The binder covers a mostly helical face of the CRISPR-associated endonuclease Cas2 from Duodenibacillus massiliensis, where charged and hydrophobic side chains mingle beside neighbouring strands and loops. It is a 65-residue helical minibinder. Every structure and binding effect described here is predicted by computation rather than measured.

Target sequence: MCCSARYIDLRGRLWKRSGIRGCVLSGEMMSQYTRYLVCYDIQDSKVRRRFFSFLKDLGLVPLQESVFYGDLKPAEARSLGIRAAEMLDSSIDKCFWFPCSLDVDRMRTCVGYKHFVYEDPDGYGFL

Starting binder: SLSESQQASVELAAGAVERGRKPSKLNKRILKGLSPSQWEEAKRVFMRETGSPRLLREFERQMAQ

The predicted pose of the binder on its target:
């Protein structure tokens, strides 16, 4: 969809409110997403598959092996940490995540991502 | 009160419902195990996260399945 519901361009133009998933309607509470990278190194194949599925269920997309990308609300980011601690064995597995400013246009200038497709969530970049 | 894991399940379910999706199988299983008083607390957490009585009704419908 060429007019994703929301983003802030270089001119500071306000993102148009609309959309169905997680969209903030007029008069309702505004949702704020933060873009994250999630990187992991998981030893057991079953655990790795379960964690992969878990990250997909969060709405994140794989960028490359063991690296996921996408947008989370503050509560979801907190819950990612809680669930990761439950699912992974801290003595042999690793997982870290951090907020990033890697938007889709920037991603497409990276090596191997010229045709990367990702739909920004409604309210991305809007207060 | 809710355990840390149970609260995470509510918050993740809220995100899923806000995105127009069903809660995951794992989160549904955890949330179906709540006591009645824990369930009332879960609904309060859900309302705090979504701010939407309409989404709460959808969440309740999903959990009744």

All substitutions are in the binder. Each mutant is built on and compared with the current lead, initially the starting design.

## Mutant 1

What does E11D + R19V do in the first helix?

Result: Predicted binding is about unchanged, and neither substitution is kept. Asp11 still rests on the target's Ala75 but lacks Glu11's salt bridge to Arg78 and hydrogen bond to Ser79. Val19 gives up Arg19's bonds to the target's Glu76 and the backbone of Leu58 and Asp71. The binder shifts position, and the contacts do not explain why these losses cost so little.

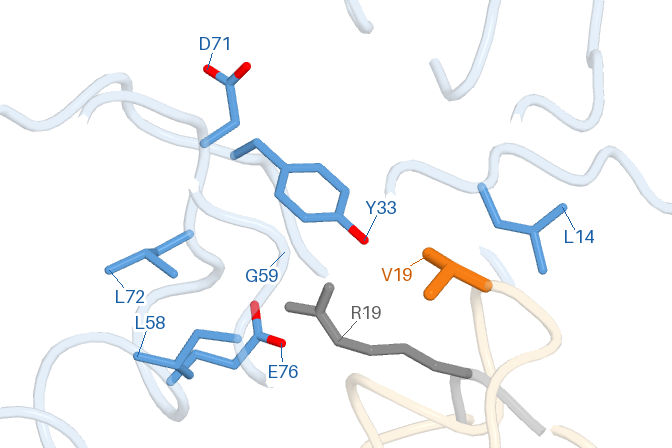
R19V near the target's Tyr33, Asp71 and Glu76, with the old side chain gray, the new one orange and target residues blue. Only one of the repeated predictions is pictured each time, with dashes for its possible hydrogen bonds; the text follows the consensus of the predictions, so the two can differ.

## Mutant 2

How does L55K, in the fourth helix, fare?

Result: It is predicted to improve binding and becomes the current lead. Neither Leu55 nor Lys55 makes a lasting target contact in this comparison, so the cause is unclear. Lysine may simply suit an exposed position better.

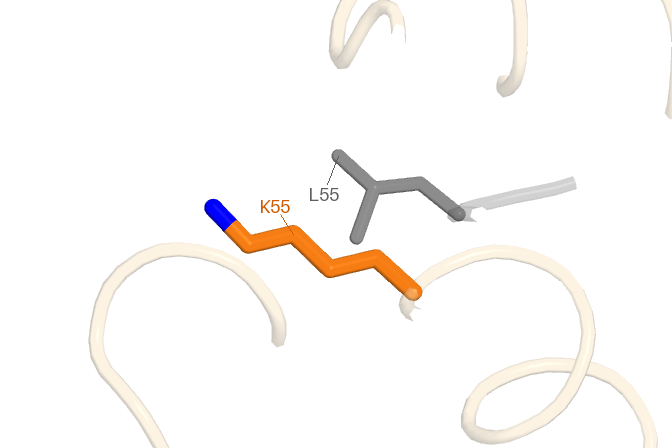
L55K, with no target residue close enough to be drawn.

## Mutant 3

What happens when E49D shortens an acid in the third helix?

Result: The substitution is predicted to impair binding and is dropped. Glu49 lies against the target's Ala75, whereas Asp49 only grazes Ala75 and Ser31. The charge is the same, so shorter reach may be the problem.

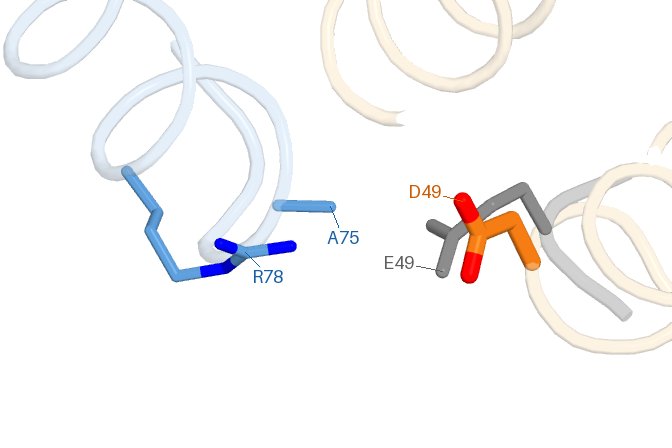
E49D beside the target's Ala75 and Arg78.

## Mutant 4

What comes of P23I + N27D, in a loop and the second helix?

Result: The pair is predicted to improve binding, and both enter the current lead. Asp27 turns Asn27's hydrogen bond with the target's Arg83 into a salt bridge, a plausible source of the gain. Position 23 has no persistent target contact before or after, but isoleucine could alter the loop, so the credit cannot be divided.

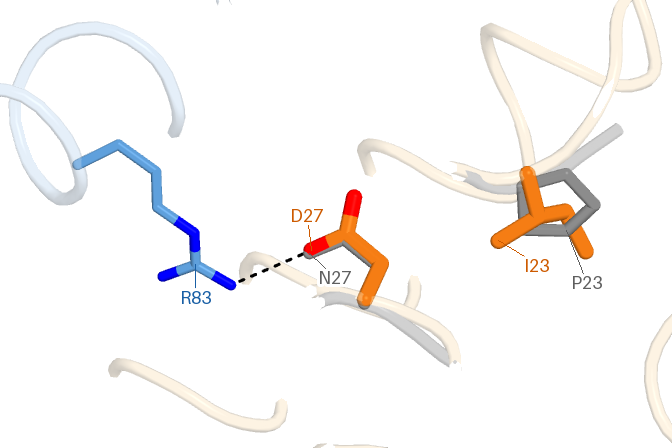
P23I + N27D with the target's Arg83.

## Mutant 5

What is the effect of E11Y, an aromatic ring in place of an acid?

Result: Tyr11 is predicted to improve binding and joins the current lead. It loses Glu11's bonds to the target's Arg78 and Ser79 while staying against Ala75. A ring may cover that small hydrophobic side chain better, and exposed polar bonds often add little because water competes for them.

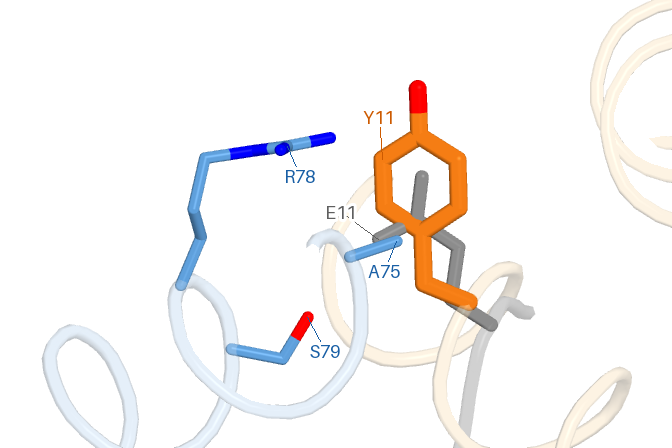
E11Y by the target's Ala75, Arg78 and Ser79.

## Mutant 6

How does the first helix respond to E4L + G15E?

Result: The mutant is predicted to impair binding severely and is discarded. No reliable complex emerges, so the new contacts are unknown. In the current lead, Glu4 lies on the target's Ile82 and Gly15 just brushes Glu76. Glu15 might crowd and repel that acid, though Leu4 could also contribute.

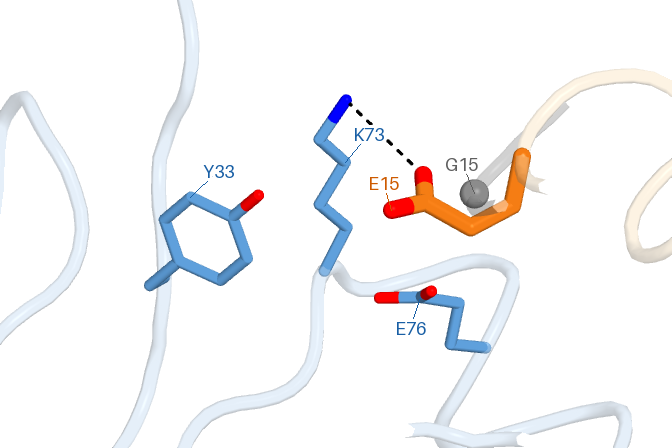
G15E near the target's Tyr33, Lys73 and Glu76.

## Mutant 7

Does side-chain length matter in E18D?

Result: Binding is predicted to stay much the same, so Glu18 remains. Either acid forms a salt bridge with the target's Lys73, whose flexible side chain can probably adapt to both.

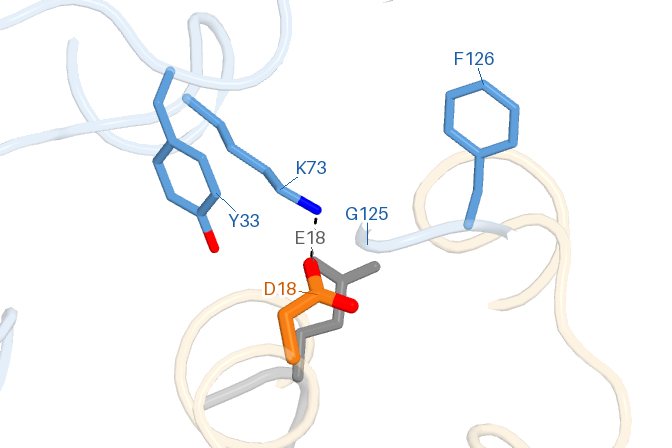
E18D with the target's Lys73 and Tyr33.

## Mutant 8

What follows from adding bulk with L12F + G15I?

Result: The pair is predicted to impair binding greatly and is set aside. Leu12 sits against the target's Ser79 and Arg83, but the mutant cannot be placed with confidence. Like mutant 6, it replaces Gly15, hinting that there is little room opposite the target's Glu76.

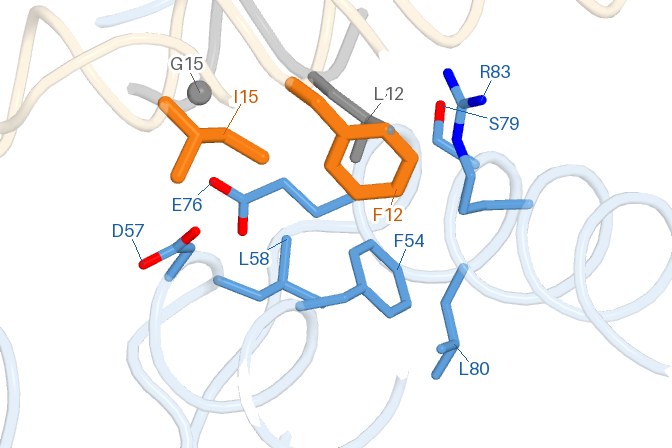
L12F + G15I near the target's Leu58, Glu76, Ser79 and Arg83.

## Mutant 9

What about E4D + L12N?

Result: Together they are predicted to impair binding, and neither is retained. Asp4 keeps Glu4's contact with the target's Ile82. Asn12 trades leucine's packing on the target's Ser79 and Arg83 for a hydrogen bond to Ser79, making it the likelier, though unproven, cause.

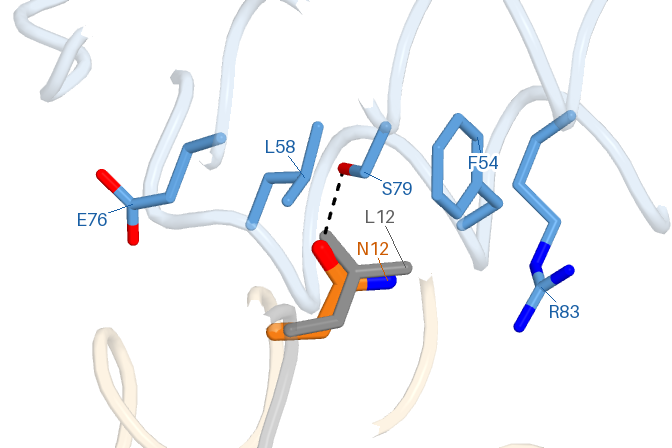
L12N by the target's Leu58, Ser79 and Arg83.

## Mutant 10

How does V17L + R19Y compare with the current lead?

Result: It is predicted to impair binding sharply and goes no further. Position 17 has no stable target contact either way. Tyr19 leans on the target's Tyr33, losing Arg19's links to Glu76 and the Asp71 backbone, and the binder moves. That loss may be responsible, although Leu17 is not tested separately.

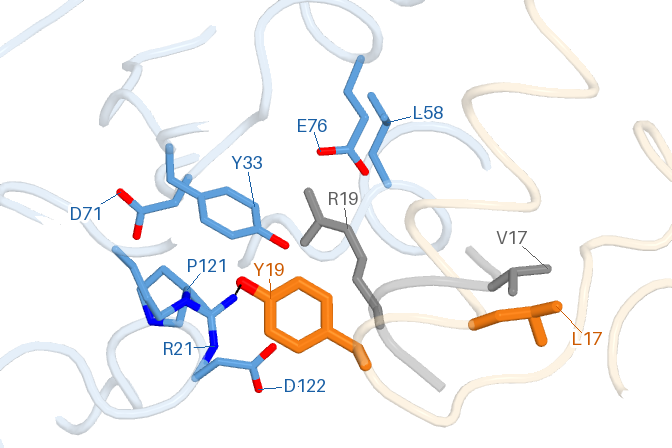
V17L + R19Y near the target's Tyr33, Asp71 and Glu76.

## Mutant 11

What does removing a charge with E49Q do?

Result: Predicted binding hardly moves, and Glu49 stays. Both side chains now only skim the target's Lys73 and Ala75, while a few contacts elsewhere rearrange. Taken with mutant 3, this suggests that length matters more than charge here.

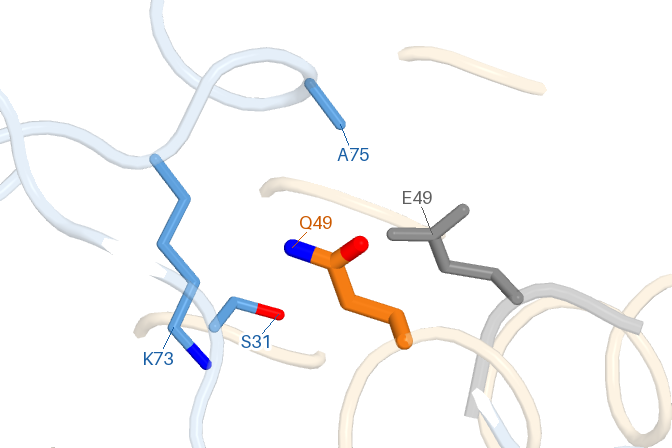
E49Q near the target's Ser31, Lys73 and Ala75.

## Mutant 12

What is the outcome of Y11F + E18D?

Result: The prediction shows no real change in binding, and the current lead stands. Phe11 covers the target's Ala75 as tyrosine does, and Asp18 preserves the bridge to Lys73. Since E18D alone is neutral, Tyr11's hydroxyl appears dispensable.

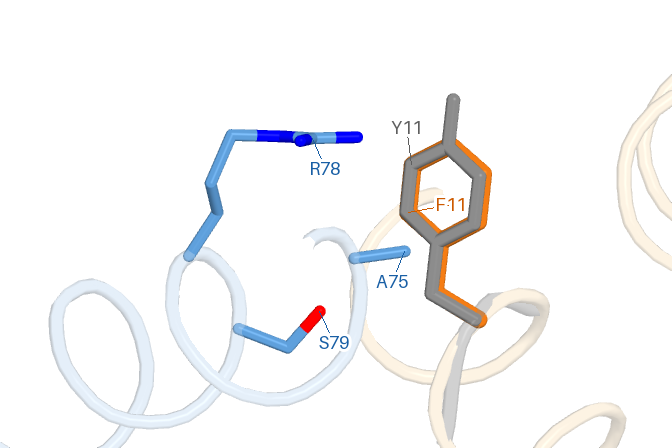
Y11F beside the target's Ala75, Arg78 and Ser79.

## Mutant 13

How does R54Y affect the fourth helix's contacts?

Result: It is predicted to leave binding about level and is not adopted. The binder's Arg54 lies on the target's Phe126 and hydrogen-bonds to the backbone of Phe126 and Leu127; Tyr54 holds no regular contact. These bonds to the target's chain end may be worth little.

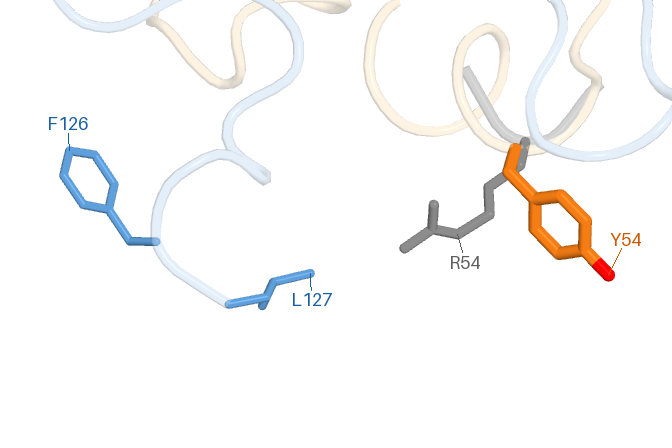
R54Y with the target's Phe126 and Leu127.

## Mutant 14

And R21S + R54Y together?

Result: Binding is predicted to be similar, so neither is carried forward. Tyr54 again loses the chain-end contacts, and Ser21 loses the binder Arg21's faint touch on the target's Lys56 and Gly59. The binder shifts, and its Arg19 swaps the target's Asp71 backbone for that of Asp57, possibly compensating.

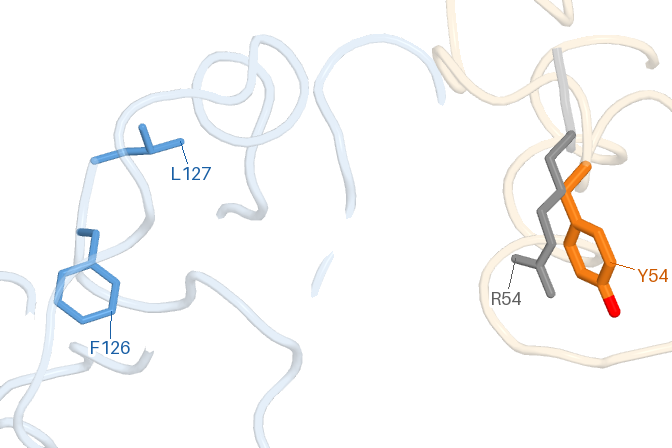
R54Y by the target's Phe126 and Leu127.

## Mutant 15

What does R19I do on its own?

Result: This single substitution is predicted to impair binding heavily, and Arg19 stays. Ile19 scarcely reaches the target's Tyr33 and Gly59, and cannot bond to Glu76 or the Asp71 backbone. Arginine's long, charged side chain therefore seems important in this lead. Valine's tolerance in mutant 1 remains unexplained, though that involves an earlier lead, a second substitution and a shifted binder.

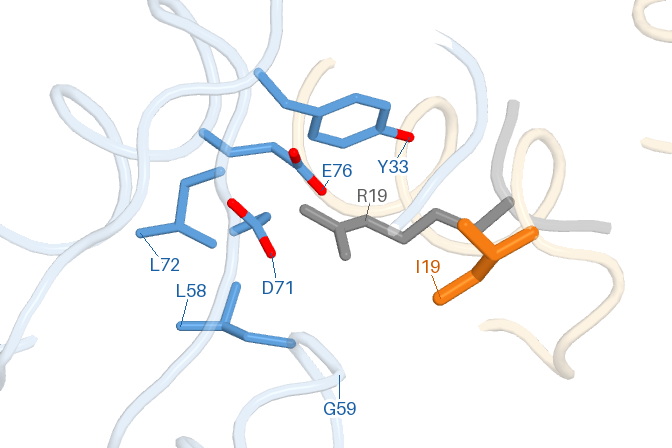
R19I near the target's Tyr33, Gly59, Asp71 and Glu76.

## Mutant 16

Where does L12F + R54Q leave the design?

Result: The pair is predicted to be roughly neutral for binding and is not kept. Phe12 extends leucine's packing to the target's Phe54, Leu58 and Glu76, but the binder's Ser5 and Ala8 lose contact with Arg83 and Ile82, respectively. Gln54 lets go of the target's chain end. Phenylalanine can evidently fit, which points toward Ile15 as the trouble in mutant 8.

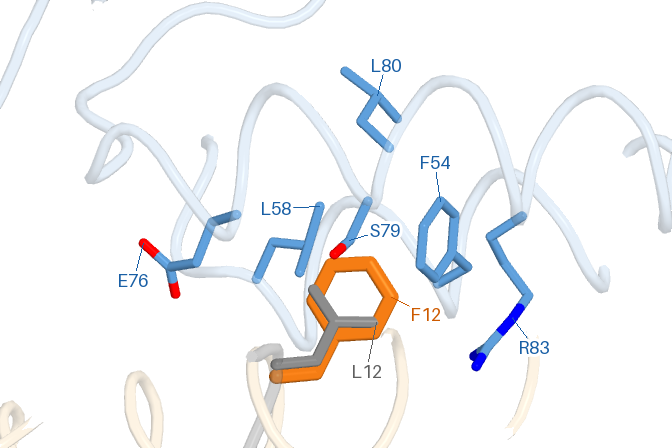
L12F among the target's Phe54, Leu58, Glu76, Ser79 and Arg83.

## Mutant 17

What does the smaller, polar side chain of L12T bring?

Result: Threonine is predicted to impair binding, so Leu12 remains. Like Asn12, it hydrogen-bonds to the target's Ser79 but loses the packing on Ser79 and Arg83. New polar contacts from the binder's Ala8 and Glu49 do not make up the difference, suggesting that this site needs hydrophobic bulk.

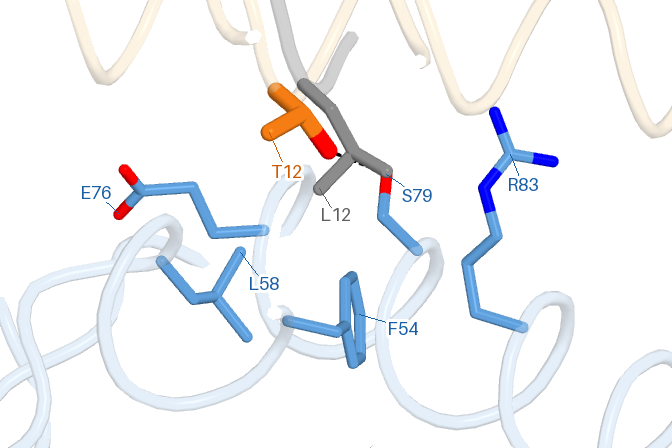
L12T beside the target's Leu58, Ser79 and Arg83.

## Mutant 18

How do the charge changes of S5K + R54E play out?

Result: They are predicted to impair binding and are both dropped. Lys5 merely rests on the target's Glu86, forfeiting Ser5's hydrogen bonds to Arg83 and Glu86. Glu54 loses the chain-end contacts. Other mutants tolerate that loss, so Lys5 is suspect, but the new negative charge may also matter.

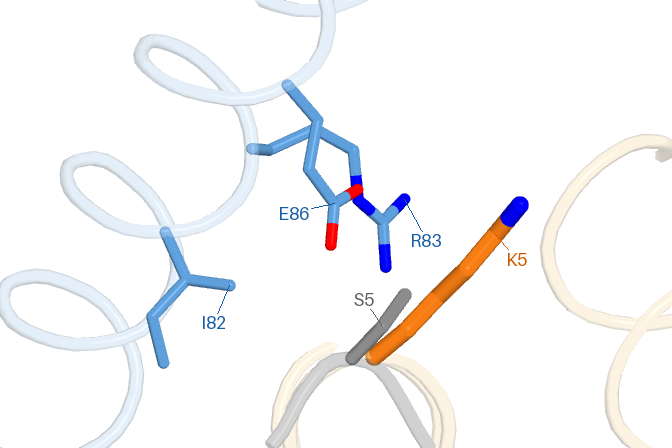
S5K near the target's Ile82, Arg83 and Glu86.

## Mutant 19

What happens when Y11E + K55L restores two starting residues?

Result: The reversal is predicted to impair binding greatly and is not kept. Glu11 regains its bonds to the target's Arg78 and Ser79, while Leu55 lacks the contact with the target's Phe126 that Lys55 makes in the current lead. The outcome agrees with the separate gains of mutants 2 and 5.

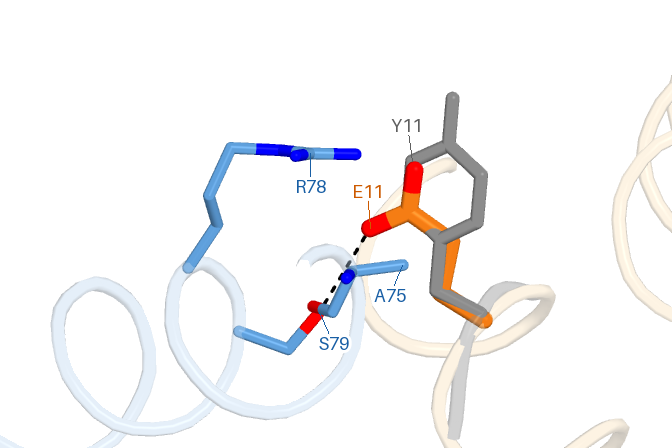
Y11E by the target's Ala75, Arg78 and Ser79.

## The final design

The best design is mutant 5, carrying E11Y + P23I + N27D + L55K. It is predicted to bind far better than the start, with a confidently modelled interface.

Final binder: SLSESQQASVYLAAGAVERGRKISKLDKRILKGLSPSQWEEAKRVFMRETGSPRKLREFERQMAQ

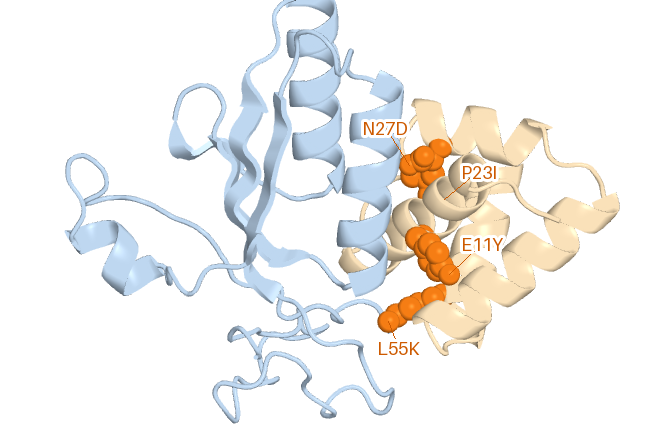
The final complex, with the target pale blue, the binder pale orange and side chains that differ from the start as orange spheres.

## What this target wants

The predictions favor a binder whose first helix lies along the target's helix from Ala75 to Glu86. They prefer an aromatic ring at binder position 11 over the target's Ala75, and leucine or possibly phenylalanine at 12 against Ser79 and Arg83. The binder's Arg19 should reach the target's Glu76 and Asp71 backbone, and either acid at 18 can pair with Lys73.

Around the target's Arg83, the favored design has hydrogen-bonding serines at binder positions 5 and 9 and aspartate at 27, the last tested only alongside Ile23. Lysine is preferred to leucine at 55, while Arg54 is replaceable despite its contacts.

The predictions argue against small polar residues at 12, isoleucine at 19 and aspartate at 49. On evidence from paired substitutions only, they also discourage tyrosine at 19, lysine at 5 and replacing Gly15 with anything bulky.